Side-chain changes in a minibinder against a bacterial anhydrase

The target is a bacterial anhydrase: MIEQLKGRVPSIHAETMIHDSAQVIGDVRIAKNVSVWPQSVLRADDDNFIEIGEGSNIQDGCICHVTPEAPLRIGKMVTVGHGAILHACTIEDGALIGIGSIILDGAVIEKGAQVGAGALVPPGKVIPKGSLAVGVPAKIVRELTENEIHDLEKNAEEYIELWKRDYREESEEIL

The starting minibinder is: MSPEEKWQMLFDEAAPDISEEQLREFREITAGQLKEYPEDDEDYRDSAFLHKAVEKRLAELAQ

Here is the predicted structure of the unmutated complex.
């Protein structure tokens, strides 16, 4: 369901997949090639916004919310794994948010960084560019290799290919 | 508002439906971390805040 909130209207690029069971409420800005998967909630109330950059995927059952003090910003080619909770944080380009992780207010997941499955990133914590953070609360454990960073980008590309192949309406198979 | 109180508020707002089972797992994990981390480590502070937030949530569930 796509819903405006007191004049705040979602802005959704035509070249996207928003599953019917997902909830997109308020000032949510969704760029080209983004996919939002079943049962995810993107709620931009509190006079703030959610921004999702080109090619990113918000997998099944994610909860994304903002506060009056901070928006939620998701960059390009980001993967947000099943059941993740993103609350008023910043996820930079090419990052991967592991399945079931929790990212708290003011946290920054820098470019090409990875948050491990089930991790909890504390308020205001910065996960440095190209780093791997795991655990509860999350701890930075090493740098990702160049191949690992490439694999994160490839995963985002695979989600774009998947929804264009299997979830696009059949009336226009090419577009 | 103290840093601890703010941490608690943000955790409660972001994850209000976290299960009792998961809260108990977090408590056990953070309790172990508090014994292992140096007290001047940033990770110790985060573990301490989370541990206290989890204990409060578990106490509320027990009422």
């Amino acid at each position: 369901m796509i819903e405006q909130l007191k004049g705040r209207v979602p802005s959704i690029h035509a070249e996207t997949m928003i599953h019917d069971s997902a909830q997109v409420i308020g000032d949510v800005r969704i760029a080209k090639n983004v996919s939002v998967w079943p049962q995810s909630v993107l709620r931009a109330d509190d006079d703030n916004f959610i921004e999702i950059g080109e090619g990113s995927n918000i997998q099944d059952g994610c909860i994304c919310h903002v506060t009056p003090e901070a928006p939620l910003r998701i960059g390009k080619m980001v993967t947000v794994g099943h059941g993740a909770i993103l609350h008023a944080c910043t996820i930079e380009d090419g990052a991967l948010i592991g399945i079931g992780s929790i990212i708290l207010d003011g946290a920054v997941i820098e470019k090409g960084a990875q948050v491990g499955a089930g991790a909890l990133v504390p308020p205001g914590k910065v996960i440095p560019k190209g780093s791997l953070a795991v655990g509860v609360p999350a701890k930075i454990v090493r740098e990702l290799t160049e191949n690992e960073i490439h694999d994160l980008e490839k995963n985002a590309e695979e989600y774009i290919e998947l929804w264009k192949r299997d979830y696009r309406e059949e009336s226009e198979e090419i577009l | 508002m103290s840093p601890e109180e703010k941490w608690q508020m943000l955790f409660d707002e972001a994850a209000p439906d976290i299960s009792e089972e998961q809260l108990r797992e977090f408590r056990e994990i953070t309790a172990g971390q508090l014994k292992e981390y140096p007290e001047d480590d940033e990770d110790y502070r985060d573990s301490a805040f989370l541990h206290k937030a989890v204990e409060k949530r578990l106490a509320e569930l027990a009422q």

Every structure and every effect on binding described here is a computer prediction, and none has been measured.

The first step, L50P, scores far below the starting design, which is our baseline until a variant beats it. Leu50, in the binder's third helix, lies against target Val136 and Pro137, and with proline the binder cannot be placed reliably. Proline probably both distorts the helix and removes a hydrophobic contact.

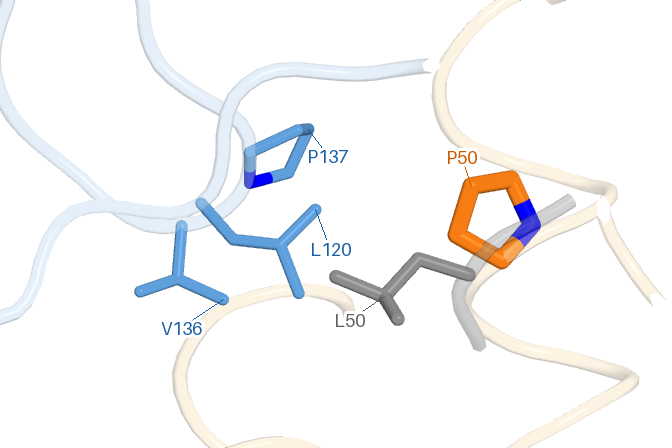
L50P laid onto the baseline pose, with the old side chain gray, the new one orange, and target Leu120, Val136 and Pro137 blue. Throughout, dashed lines are the polar contacts of just the one model drawn; the text follows the consensus of the predictions, so the two can differ.

With W7F+F26L, predicted affinity falls sharply. Binder Trp7, in the first helix, covers target Leu104, Pro122 and Pro123, while binder Phe26, in the second, meets target Val136. Shrinking both leaves no convincing binding mode, though the blame cannot be divided between them.

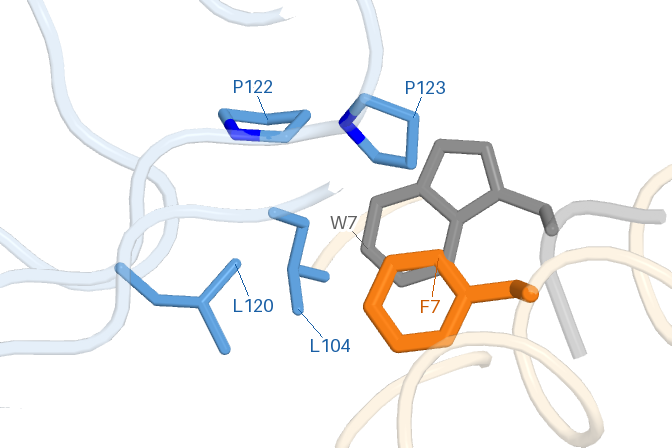
W7F beside target Leu104, Leu120, Pro122 and Pro123.

W7I alone also scores far below the baseline, again without a dependable pose. Isoleucine is hydrophobic, so this leucine and proline patch seems to need something more, probably the broad, flat face of the indole.

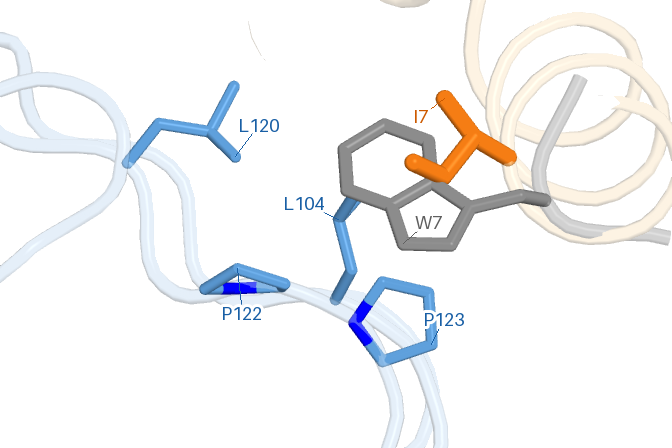
W7I with target Leu104, Leu120, Pro122 and Pro123.

D43Q greatly improves the modelled interface and is carried forward. In the binder's third helix, Asp43 forms salt bridges with target Lys125 and Lys139. Glutamine still rests against Lys139 and adds a hydrogen bond to the backbone of target Pro137, while binder Glu42 picks up Lys125. The amide can donate a hydrogen bond where the carboxylate cannot, which may explain the gain.

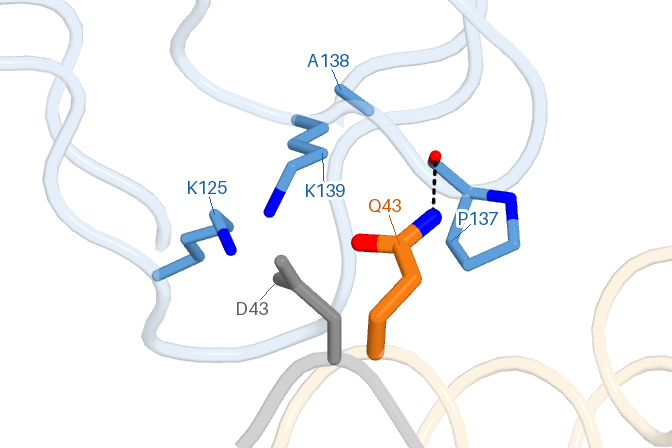
D43Q among target Lys125, Pro137, Ala138 and Lys139.

D46A is expected to hurt badly. Binder Asp46, a turn further along that helix, sits against target Pro122 and Pro137, and the alanine variant has no trustworthy pose. A methyl group is presumably too short to span the two prolines.

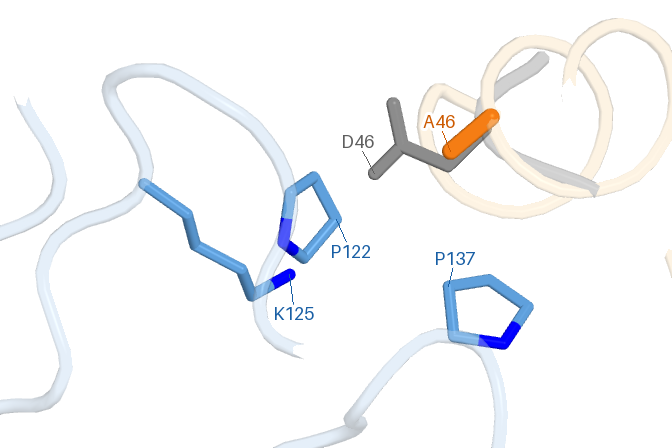
D46A overlaid on the baseline pose, near target Pro122, Lys125 and Pro137.

S47Q sends predicted affinity steeply down. Binder Ser47, also in the third helix, touches target Pro137, and with glutamine the placement becomes uncertain. There may be no room for a longer side chain here.

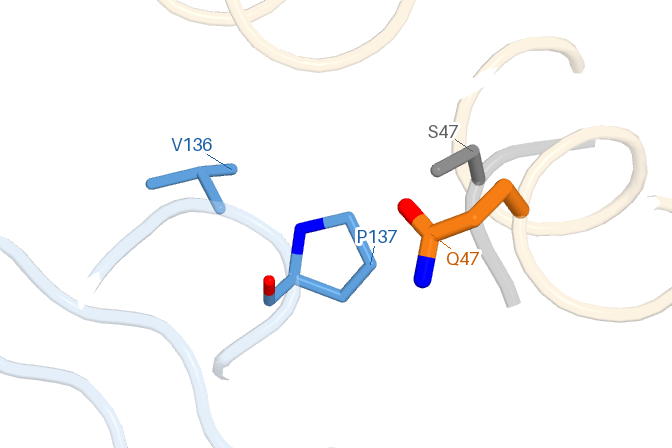
S47Q superimposed on the baseline pose, with target Val136 and Pro137.

With F11L, the modelled interface deteriorates severely. Phe11, in the binder's first helix, reaches target Leu120, whereas leucine makes no lasting contact. Binder Trp7 also loses target Leu104, suggesting that the phenyl ring helps position its neighbour one turn away.

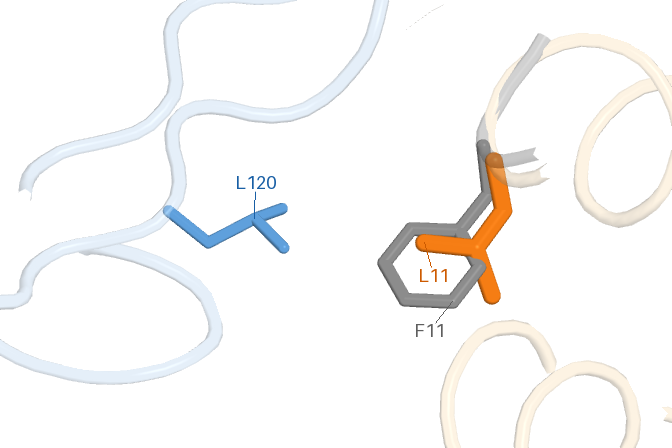
F11L next to target Leu120.

Q33N scores above the baseline and is kept alongside D43Q. Both amides, projecting from the binder's second helix, hydrogen-bond to the backbone of target Val136, but now binder Tyr37 also bonds to target Lys139. Making the same backbone bond with one less methylene may seat this end of the helix better.

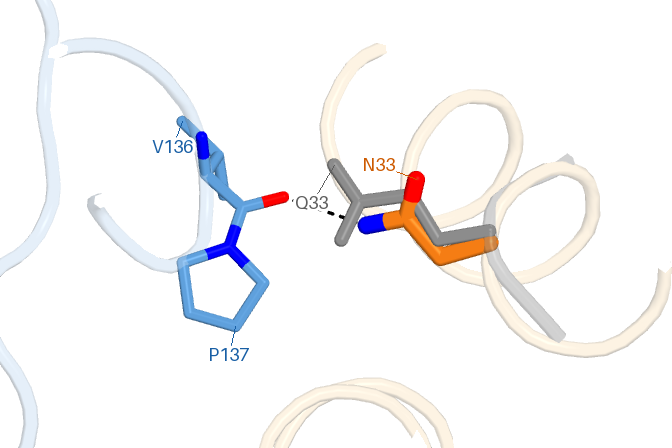
Q33N alongside target Val136 and Pro137.

W7E brings a large fall in predicted affinity. In the current baseline, binder Trp7 spans target Leu104, Leu120, Pro122 and Pro123, while glutamate only grazes Pro123, its charge probably ill suited to this nonpolar patch. Contacts shift elsewhere too: binder Asp17, Ile18 and Phe26 meet target Ile63, Ile102 and Leu120 respectively, and binder Phe11 leaves Leu120. The new contacts do not make up the loss.

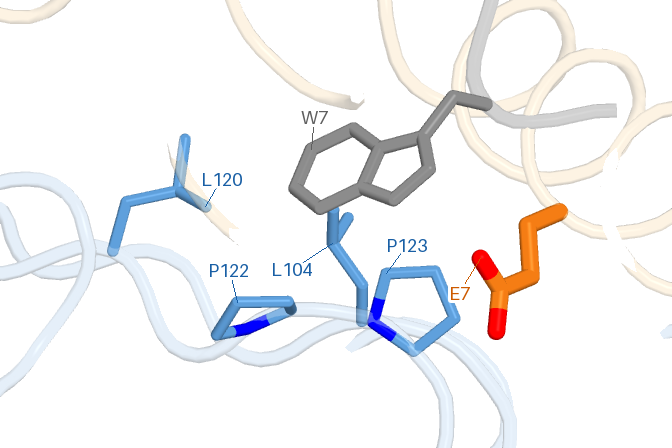
W7E facing target Leu104, Leu120, Pro122 and Pro123.

T30K scores far below the baseline. Thr30, in the binder's second helix, only brushes target Val136 and Pro137, yet lysine leaves the complex poorly defined. A long, charged side chain is probably hard to accommodate beside these nonpolar residues.

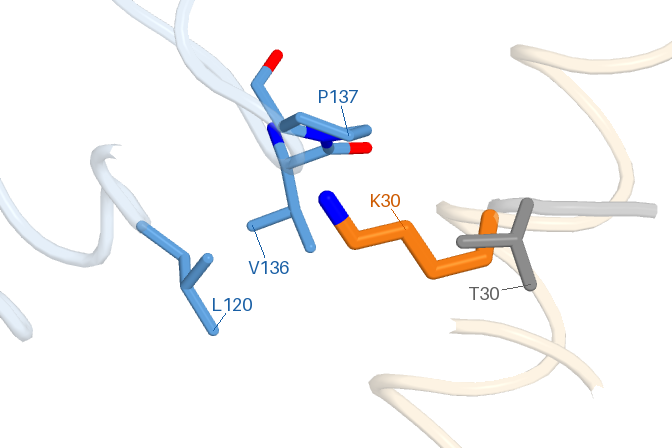
T30K placed on the baseline pose, near target Leu120, Val136 and Pro137.

A14Y is expected to hurt a great deal. Ala14, in the binder's first helix, contacts target His87. Tyrosine extends to target Ile85 and Leu104 as well, and hydrogen-bonds to target His87 and Asp105. Binder Glu13 gains contact with His87, while binder Phe11 loses target Leu120. This looks like a richer interface, so the contacts alone do not explain the result.

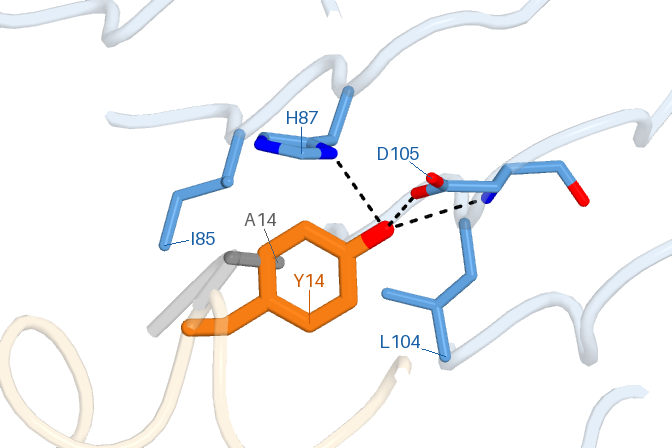
A14Y among target Ile85, His87, Leu104 and Asp105.

Predicted affinity falls with E13L. Glu13, in the binder's first helix, skims target His87, whereas leucine leans on target Thr67 and bonds to His87 through its own backbone. The Asp17, Ile18 and Phe26 contacts seen with W7E return, but binder Trp7 and Phe11 both come off target Leu120, which may outweigh the gains.

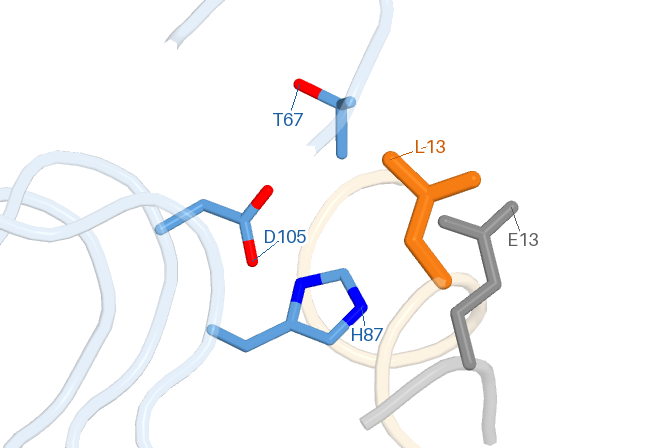
E13L with target Thr67, His87 and Asp105.

A14M makes the modelled interface much worse. Methionine keeps the alanine's contact with target His87 and adds target Ile85, Ile102 and Leu104. Binder Asp17, Ile18 and Phe26 again gain contacts, while binder Phe11 and Tyr37 lose theirs. Taken with the tyrosine result, this suggests that bulk at position 14 disturbs the seating of the binder.

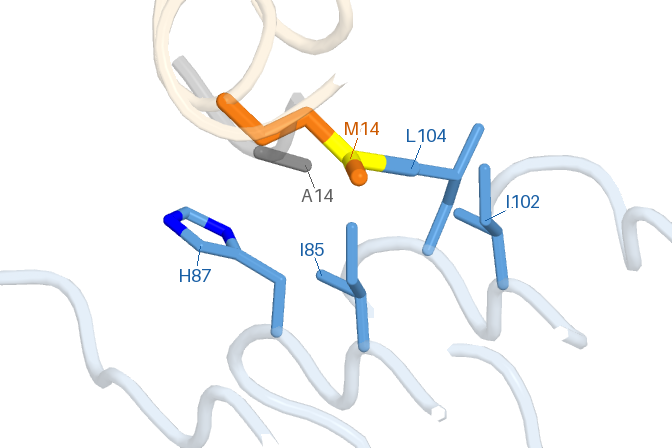
A14M beside target Ile85, His87, Ile102 and Leu104.

A15G also scores far below the baseline. Binder Ala15 lightly touches target Ile85, glycine makes no consistent contact, and the surrounding contacts shift as they do with A14M. So small a direct loss hardly accounts for the drop, and the flexibility of glycine may be loosening the first helix.

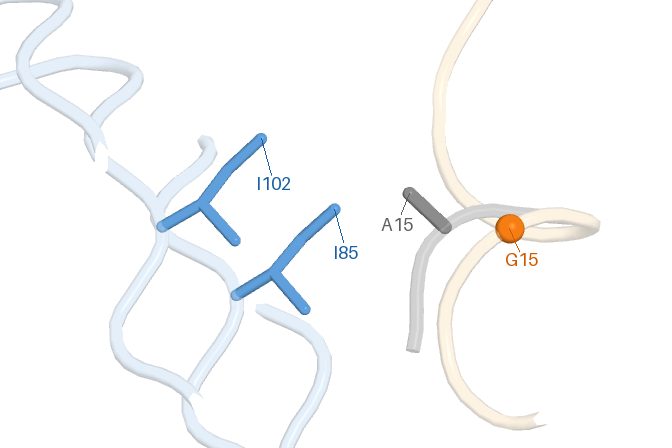
A15G near target Ile85 and Ile102.

With S47Y, predicted affinity drops heavily. Putting a ring where the binder's serine meets target Pro137 leaves no credible pose. As with glutamine, crowding is the likely cause.

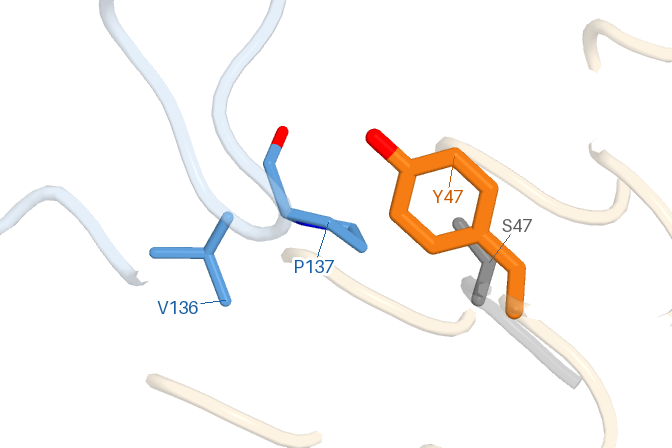
S47Y mapped onto the baseline pose, with target Val136 and Pro137.

Y37D is expected to hurt. Tyr37 hydrogen-bonds to target Lys139 from a binder loop, and aspartate finds no regular partner. Although its charge complements lysine, it is probably too short to reach.

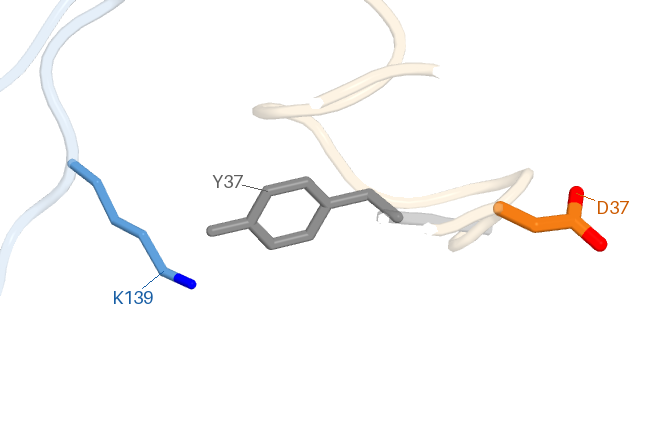
Y37D and target Lys139.

L10A+Q22R improves the modelled interface and becomes the baseline. In the binder's first helix, Ala10 keeps the leucine's contacts with target Asp105 and Pro123. In the second, where Gln22 has no stable partner, Arg22 hydrogen-bonds to the backbones of target Gly100 and Gly118. Binder Glu13, Asp17 and Ile18 settle against target His87, Ile63 and Ile102 respectively, while binder Phe11 and Tyr37 lose their contacts. Arginine's reach and hydrogen-bond donors suit exposed loop carbonyls, but neither change is tested alone, so the credit belongs to the pair.

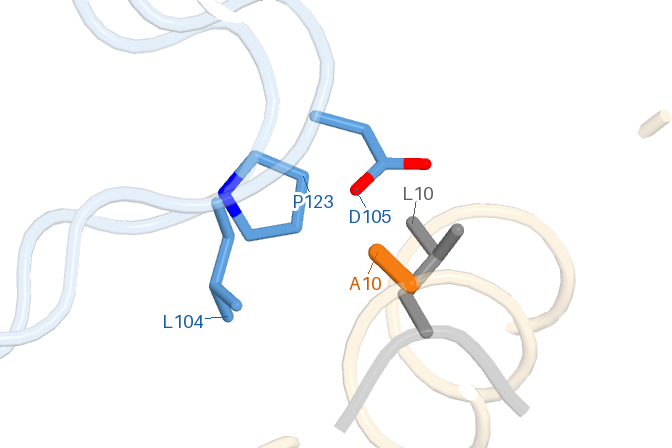
L10A beside target Leu104, Asp105 and Pro123.

The best design overall carries L10A+Q22R+Q33N+D43Q and scores far above the start, with a confidently predicted interface: MSPEEKWQMAFDEAAPDISEERLREFREITAGNLKEYPEDDEQYRDSAFLHKAVEKRLAELAQ

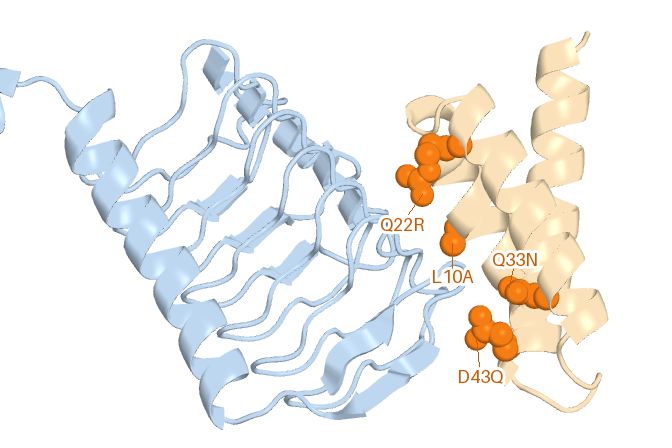
The whole final complex, with the target pale blue, the binder pale orange, and the side chains changed by L10A+Q22R+Q33N+D43Q as orange spheres.

For this target, the predictions favor a binder that covers the leucine, valine and proline residues of the loops with large nonpolar side chains. Binder Trp7 lies over target Leu120, Pro122 and Pro123, binder Phe26 over target Ile102, Leu120 and Val136, and binder Leu50 over target Leu120 and Pro137. Binder Ile29 adds to the cover on Val136, and binder Asp46 spans target Pro122 and Pro137. Phenylalanine is preferred to leucine at binder position 11, although its direct contact is absent from the final model.

Around this core, the predictions favor hydrogen bonds to the target backbone: from binder Asn33 to Val136, from Gln43 to Pro137 and, in combination with Ala10, from Arg22 to Gly100 and Gly118. Binder Glu42 supplies a salt bridge to target Lys125. Binder positions 14 and 47 are best kept small. The things to avoid are proline at 50 or glycine at 15 within the helices, glutamate at 7 or lysine at 30 beside nonpolar surface, and the assumption that more contacts must mean higher predicted affinity.